Target, a WbuC cupin domain-containing protein from Lentisphaerota: MKIIDHEKLEELGALAVQAPRKRTHCNLHESLDAPIQRLCVTGEKETVFPPHRHRDKWELSVILKGRASVYIYHEDGSVKESFEMIPGGEALSAIEIPEGIWHNYVFRESGTTLLEVKKGPFTPIAPEDTAPFAGVKPA

Starting design, a 66-residue minibinder: FSKAEEKRYLKKLEALYEKAKKEGTIKAWQKFFAFAEEIYTKFEKDPAMEAAAYEIFLKGYDEVTK

A model of the two together, with the target as the first chain:
Amino acid sequence: MKIIDHEKLEELGALAVQAPRKRTHCNLHESLDAPIQRLCVTGEKETVFPPHRHRDKWELSVILKGRASVYIYHEDGSVKESFEMIPGGEALSAIEIPEGIWHNYVFRESGTTLLEVKKGPFTPIAPEDTAPFAGVKPA
Amino acid sequence: FSKAEEKRYLKKLEALYEKAKKEGTIKAWQKFFAFAEEIYTKFEKDPAMEAAAYEIFLKGYDEVTK
């Protein structure tokens, strides 16, 4: 049994503040082989999540703490849509991003935590599936 | 990993930054960012190496998001 309670969220927040990249992960899946990946990602307002896509994986994100923005991009790097995520509020509590969709997150509060659920097994993102759309030849 | 190998990785990341800044193409920046991720993976248990690579990564990210 794995539990994500208030104390665990506070622990992840402290770890993220101390990390060189201002982010930490807590894996709920047993191994990288798992058919469904489940993990928490905790970070800071300065944490950078470059835009990327998963060609063959949907991604479900549920906000557990804090506040985040999610950006959906066109192939040319322009913003197609954006959403605000807040636990239990008027904003989104969860979003499922279809396979092949360019997206990233921006954390708006210290210690923001997303629970991510993705099709497994783990696969590294190829170079062509990572792009800094916000700066590279935007429309 | 040896200090010499760490220096080679950081030097390559810096070279990819300079090339991407000069060319300004999506592909050049993708190579830069992908190599930063390779460093994070390869040196995941080396916080000093991660911090050094991240400093270079942030320069590239700031360049493309301004």

The site is built mostly from target loops. The binder's second and third helices lie against the target's Pro20 and Arg21, its Val48 and Pro50, and a stretch that includes Pro127, Thr130 and Pro132. Every structure and binding effect described here is computed, not measured. Each mutant is made from and compared with the template, meaning the best design so far.

Q: What happens to binding in the F57V/Y61M mutant?

A: It likely goes down. In the template, Phe57 and Tyr61 on the binder's third helix both rest against the target's Val48 and Pro50, and the mutant has no reliable modelled pose. Broad rings may cover this nonpolar patch better than a short valine and a flexible methionine.

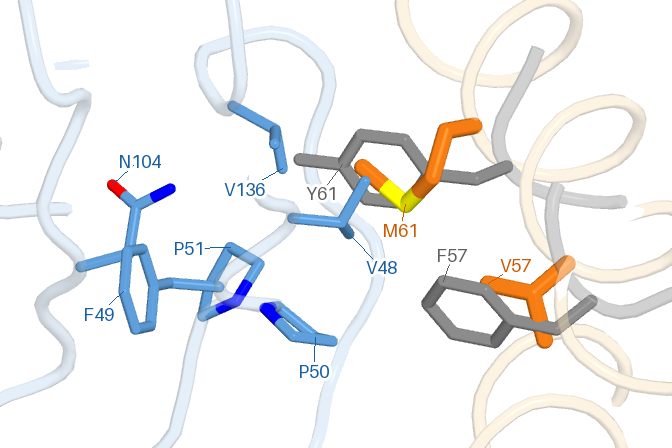
F57V/Y61M near the target's Val48 and Pro50, with old side chains gray, new ones orange and target residues blue. Each close-up shows one of several predicted models, with close polar atoms joined by dashes; the discussion ignores those that don't recur across predictions.

Q: Would Q30L/F57M help or hurt the interaction with the target?

A: Hurt, the prediction says, and no dependable pose emerges. Gln30, on the binder's second helix, lies against the target's Pro127 and hydrogen-bonds to its Thr130 backbone. Leucine's side chain cannot make that bond, while methionine removes the ring at binder position 57. Either loss could matter.

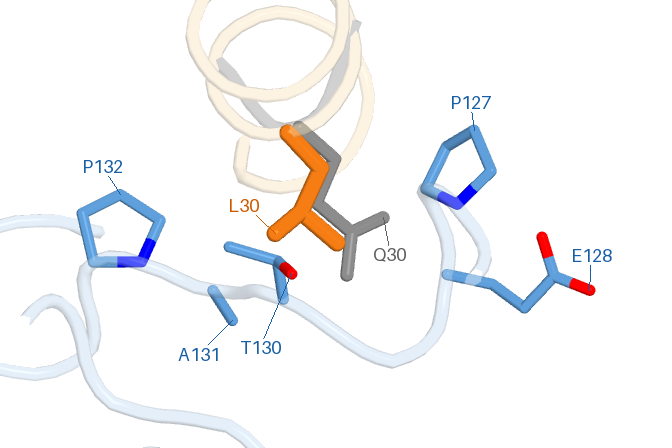
Q30L, overlaid on the template's pose, near the target's Pro127 and Thr130.

Q: Suppose someone swapped in G24S/E50K. Would that be an upgrade for binding?

A: No, a predicted downgrade, with the binder's placement left uncertain. Its loop residue Gly24 has no steady target contact, but Glu50 on its third helix touches the target's Pro20 and forms a salt bridge with Arg21. Lysine would face that arginine with a like charge, a plausible cause, though the loop substitution may contribute.

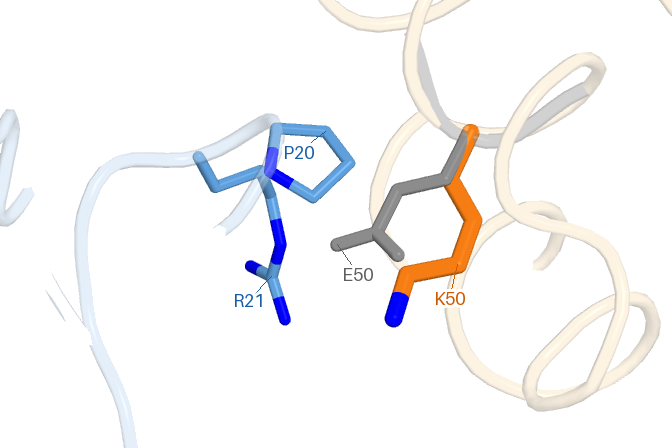
E50K, overlaid on the template's pose, beside the target's Pro20 and Arg21.

Q: Classify the effect of Y40Q/E50Y on binding to the target as increased, decreased, or unchanged.

A: Decreased, as computed, and without a trustworthy pose. The binder's Tyr40, on the second helix, and Glu50 both meet the target's Arg21. The substitutions take away a ring at one position and a negative charge at the other, both natural partners for arginine.

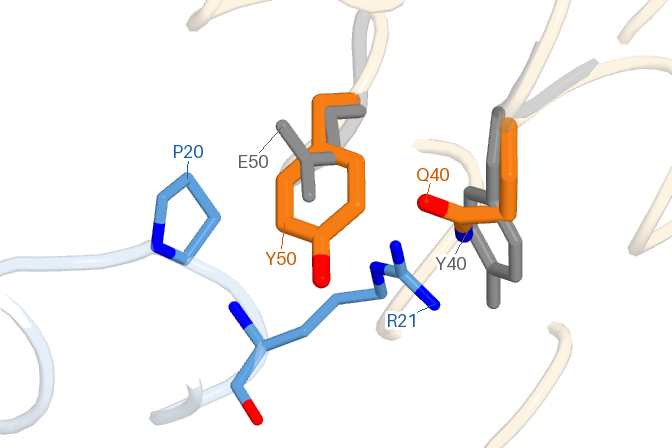
Y40Q/E50Y, overlaid on the template's pose, around the target's Pro20 and Arg21.

Q: What happens to binding with Q30K/E50D?

A: It likely drops, and the complex cannot be modelled with confidence. Lysine replaces the binder amide that bonds to the target's Thr130 backbone. Aspartate keeps Glu50's charge but is one carbon shorter, so it may struggle to reach the target's Arg21. The two effects cannot be separated.

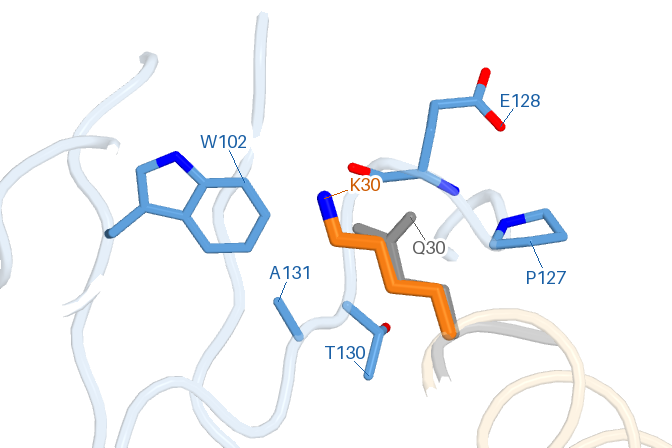
Q30K, overlaid on the template's pose, near the target's Pro127, Glu128 and Thr130.

Q: Would V64F help or hurt?

A: Help, and by a large predicted margin. Val64, near the end of the binder's third helix, makes only a backbone-to-backbone hydrogen bond with the target's Gly135. Phenylalanine instead lays its ring against the target's Pro132 and Phe133, probably burying nonpolar surface that valine cannot reach.

The second helix gains contacts too: the binder's Lys31, Phe33 and Glu37 now meet the target's Pro127, Thr130 and Ile125, respectively. This suggests that the whole binder settles differently. The mutant becomes the template.

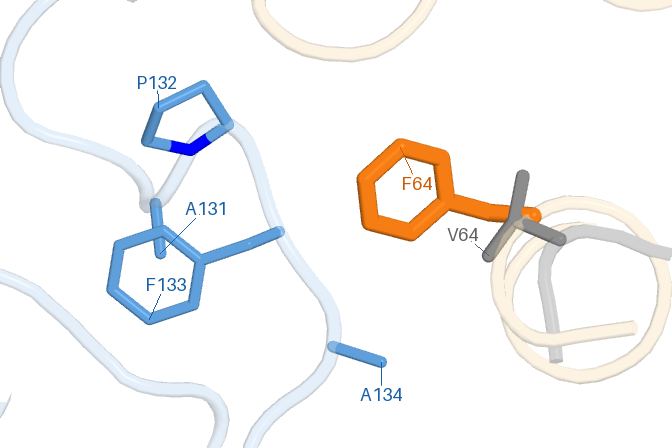
V64F by the target's Pro132 and Phe133, with the old binder overlaid on the new pose.

Q: Suppose someone swapped in Y61I. Would that be an upgrade?

A: No, a steep downgrade in predicted binding. The binder's Tyr61 spans the target's Val48, Pro50 and Lys137, whereas isoleucine keeps no steady contact. The binder's Thr65 also loses its hydrogen bond to that lysine. Being hydrophobic is apparently not enough here without the ring's reach.

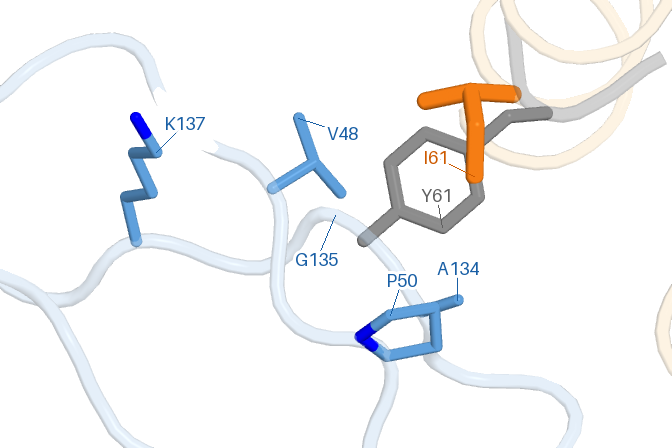
Y61I near the target's Val48, Pro50 and Lys137.

Q: Is binding increased, decreased, or unchanged by Y54F?

A: Decreased, according to the prediction. Both rings sit against the target's Pro20 and Arg21 from the binder's third helix, so the contacts do not explain the loss. The only chemical difference is the hydroxyl, which may suit the polar surroundings of the arginine.

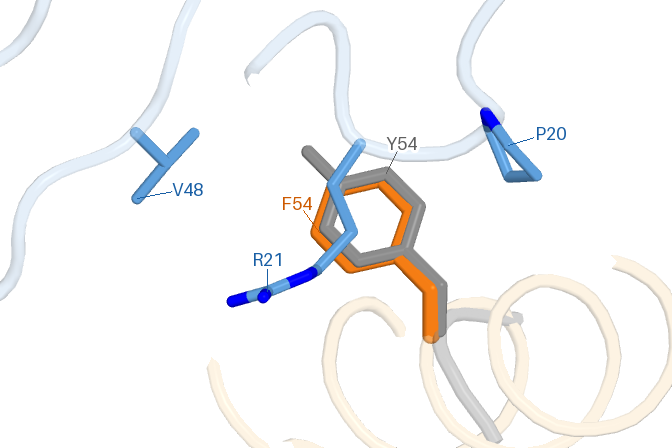
Y54F beside the target's Pro20 and Arg21.

Q: What happens to binding in the F57V mutant?

A: It likely falls sharply. The binder's Phe57 covers the target's Val48 and Pro50, and valine has no lasting contact with either. A hydrogen bond appears between the binder's Glu44 and the target's His25 but does not make up the difference. Tested alone, this substitution supports the idea that the patch needs a large side chain.

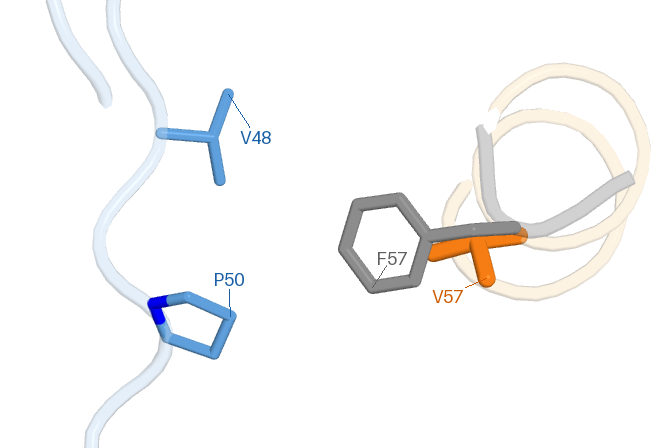
F57V facing the target's Val48 and Pro50.

Q: Would E37D/F64W help or hurt the interaction?

A: It is expected to hurt. The binder's Asp37 still touches the target's Ile125, and Trp64 still meets its Pro132 and Phe133. With the same partners retained, the cause is unclear: the shorter acid or the bulkier ring may simply fit less well.

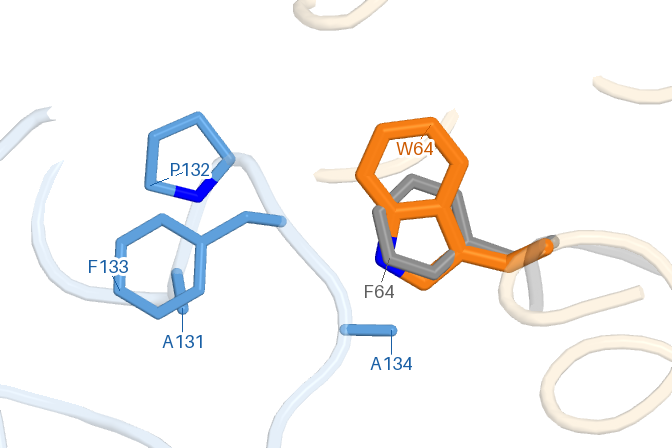
F64W beside the target's Pro132 and Phe133.

Q: Would swapping in F33A/F64Y be an upgrade for binding?

A: No, a large downgrade is predicted. The binder's Phe33 presses against the target's Thr130, which alanine only grazes. Tyr64 keeps its predecessor's contacts with the target's Pro132 and Phe133, but the binder's Thr65 loses both its packing and its hydrogen bond with the target's Lys137. The missing bulk on the second helix is a reasonable suspect, though tyrosine may share the blame.

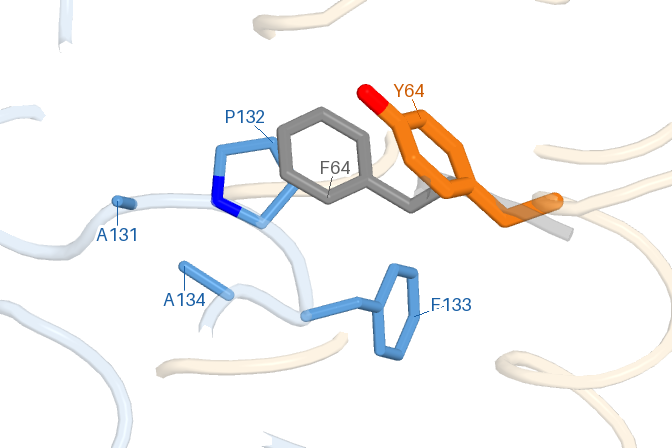
F64Y near the target's Pro132 and Phe133.

Q: Classify the effect of F1Q/Y40F on binding.

A: Increased, as modelled. Neither residue at the binder's first position makes steady target contact. Phe40 lies against the target's Arg21 just as tyrosine does, and the binder's Glu50 actually loses a hydrogen bond to that arginine's backbone. The contacts therefore do not account for the gain, although the hydroxyl at position 40 looks dispensable. Both substitutions enter the template.

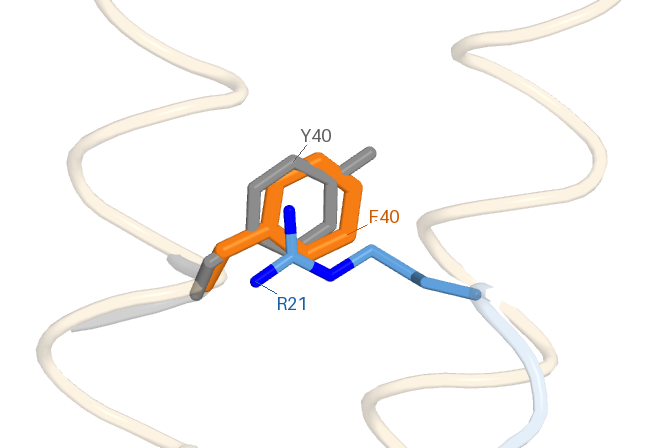
Y40F beside the target's Arg21.

Q: What happens to binding in the F40L/F64Y mutant?

A: It likely goes down a long way. The binder's Leu40 still touches the target's Arg21 but has no aromatic face to offer it. Tyr64 hydrogen-bonds to the backbone of the target's Ala131 and Phe133 and stays against Phe133, yet gives up packing on Pro132. New hydrogen bonds do not guarantee a better design, though neither substitution is isolated here.

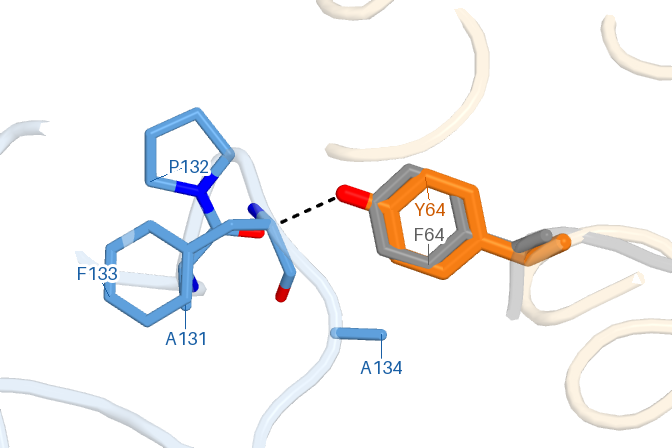
F64Y near the target's Ala131, Pro132 and Phe133.

Q: Would E44P help or hurt?

A: Hurt, and badly, by prediction. Glu44 sits in the loop between the binder's second and third helices without steady target contact, yet the mutant yields no convincing pose. Proline restricts the backbone and may disturb the turn that positions these helices.

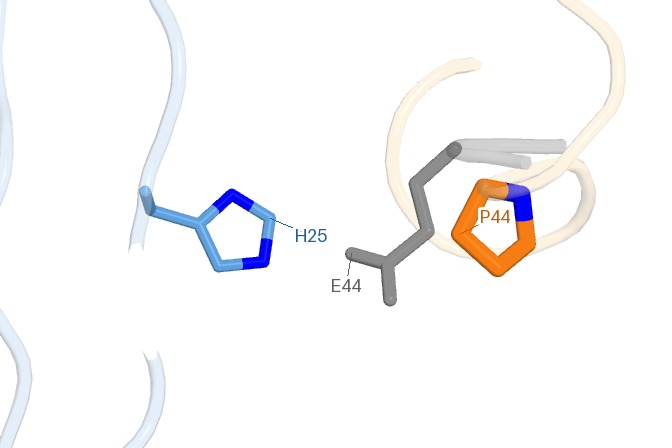
E44P, overlaid on the template's pose, near the target's His25.

Q: Suppose someone swapped in K31E/K45N. Would that be an upgrade?

A: Yes, a predicted upgrade. Glu31 on the binder's second helix touches the target's Pro127, as lysine does, and loop position 45 has no steady contact before or after. The contacts offer no explanation. Both substitutions remove positive charge, which might improve electrostatics within the binder or with the target. The template takes on both.

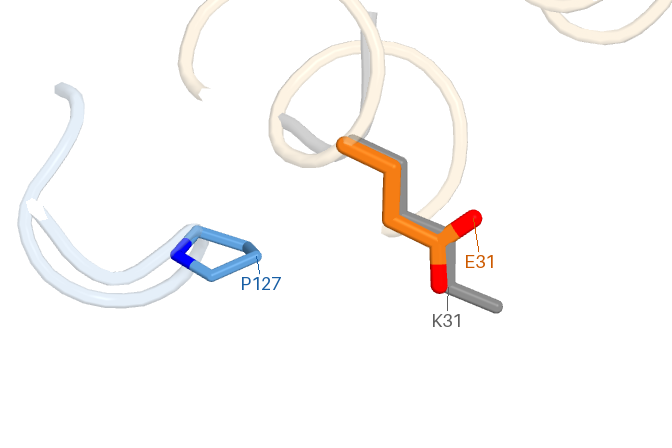
K31E beside the target's Pro127.

Q: Does I26M/Y54F leave binding increased, decreased, or unchanged?

A: Greatly decreased, as computed. Met26 on the binder's second helix keeps isoleucine's contact with the target's Pro132, and Phe54 stays against its Pro20 and Arg21, so no lost partner explains the drop. Y54F is already unfavorable alone in an earlier template, and the more flexible methionine may add to the cost.

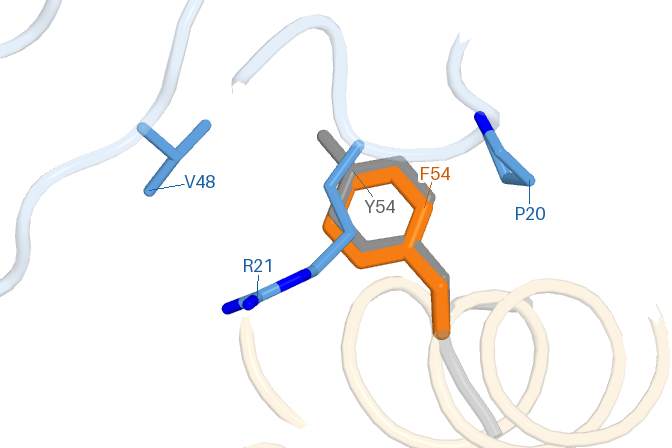
Y54F near the target's Pro20, Arg21 and Val48.

Q: What happens to binding with E14L/P47K?

A: It likely declines steeply. Position 14, on the binder's first helix, has no steady target contact with either side chain. Pro47, at the start of the third helix, just brushes the target's Pro20, and lysine brushes its Gln18 and Pro20. Such light contacts explain little. The cause may lie within the binder, since proline often suits the start of a helix.

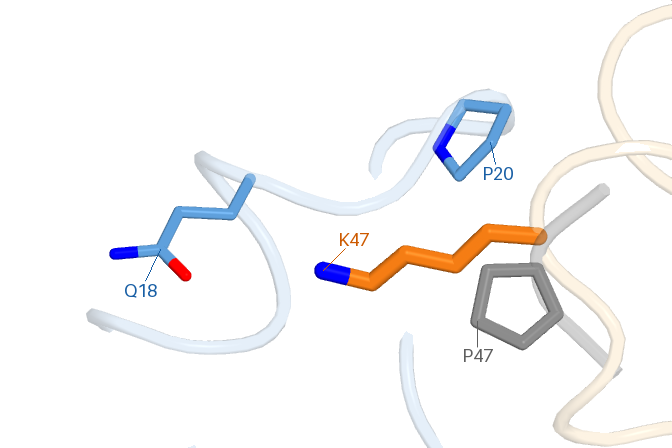
P47K near the target's Gln18 and Pro20.

Q: Would Y61V/T65R help or hurt the interaction?

A: It is predicted to hurt considerably. The binder's Tyr61 packs against the target's Val48 and Lys137, whereas valine hardly reaches Val48. Arg65 keeps threonine's packing with the target's Ala134 and Lys137 but trades a hydrogen bond to that lysine for a nearby like charge. Both substitutions plausibly contribute.

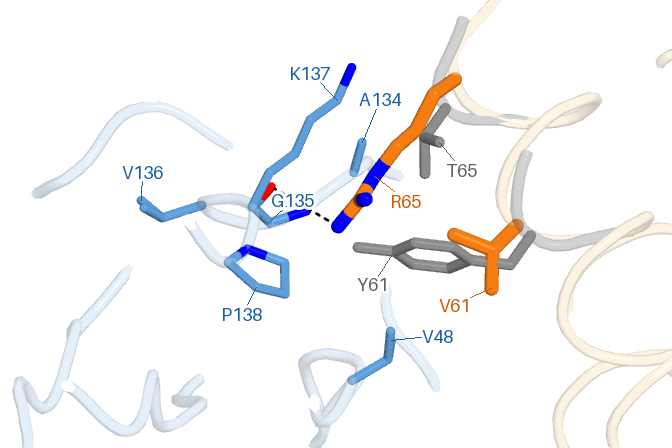
Y61V/T65R around the target's Val48, Ala134 and Lys137.

Q: Suppose someone swapped in Q30L/F40W. Would that be an upgrade for binding?

A: No, a major predicted downgrade, with no well-defined pose. Leucine again removes the binder side chain that hydrogen-bonds to the target's Thr130 backbone, and tryptophan may be too bulky where the binder's Phe40 meets the target's Arg21. Their shares are unknown.

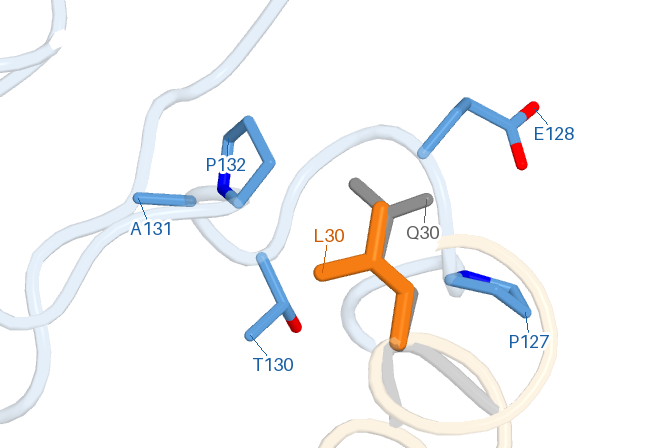
Q30L near the target's Pro127 and Thr130.

The best design overall carries F1Q/K31E/Y40F/K45N/V64F. It is predicted to bind far better than the starting design, and its interface is modelled with confidence.

Final design: QSKAEEKRYLKKLEALYEKAKKEGTIKAWQEFFAFAEEIFTKFENDPAMEAAAYEIFLKGYDEFTK

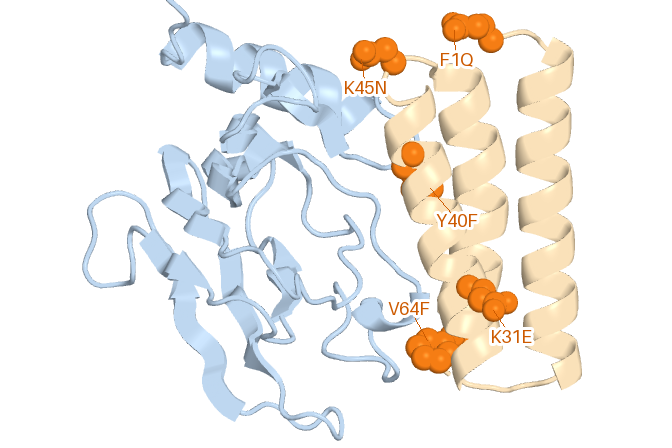
The final complex, with the target pale blue, the binder pale orange and the side chains that differ from the start shown as orange spheres.

For this target, the predictions favor aromatic rings along the binder's third helix. The clearest cases, each tested alone, are Phe64 against the target's Pro132 and Phe133, Phe57 against its Val48 and Pro50, Tyr61 against its Val48 and Lys137, and Tyr54, hydroxyl included, against its Pro20 and Arg21.

Other preferences rest on paired substitutions and are less certain. Around the target's Arg21, the predictions favor the binder's Phe40 and the long acidic side chain of Glu50. They also favor the binder's Gln30 for bonding to the target's Thr130 backbone, Phe33 for covering that threonine, and a small, neutral hydrogen-bonding residue such as Thr65 beside the target's Lys137. The binder's Ile26, Glu31 and Glu37 fill out the interface at the target's Pro132, Pro127 and Ile125, respectively.

The predictions argue against smaller aliphatic side chains at binder positions 57 and 61 and against proline at 44. More tentatively, they discourage replacing the binder's Pro47, enlarging its Phe40 or Phe64, and placing positive charge next to the target's Arg21 or Lys137.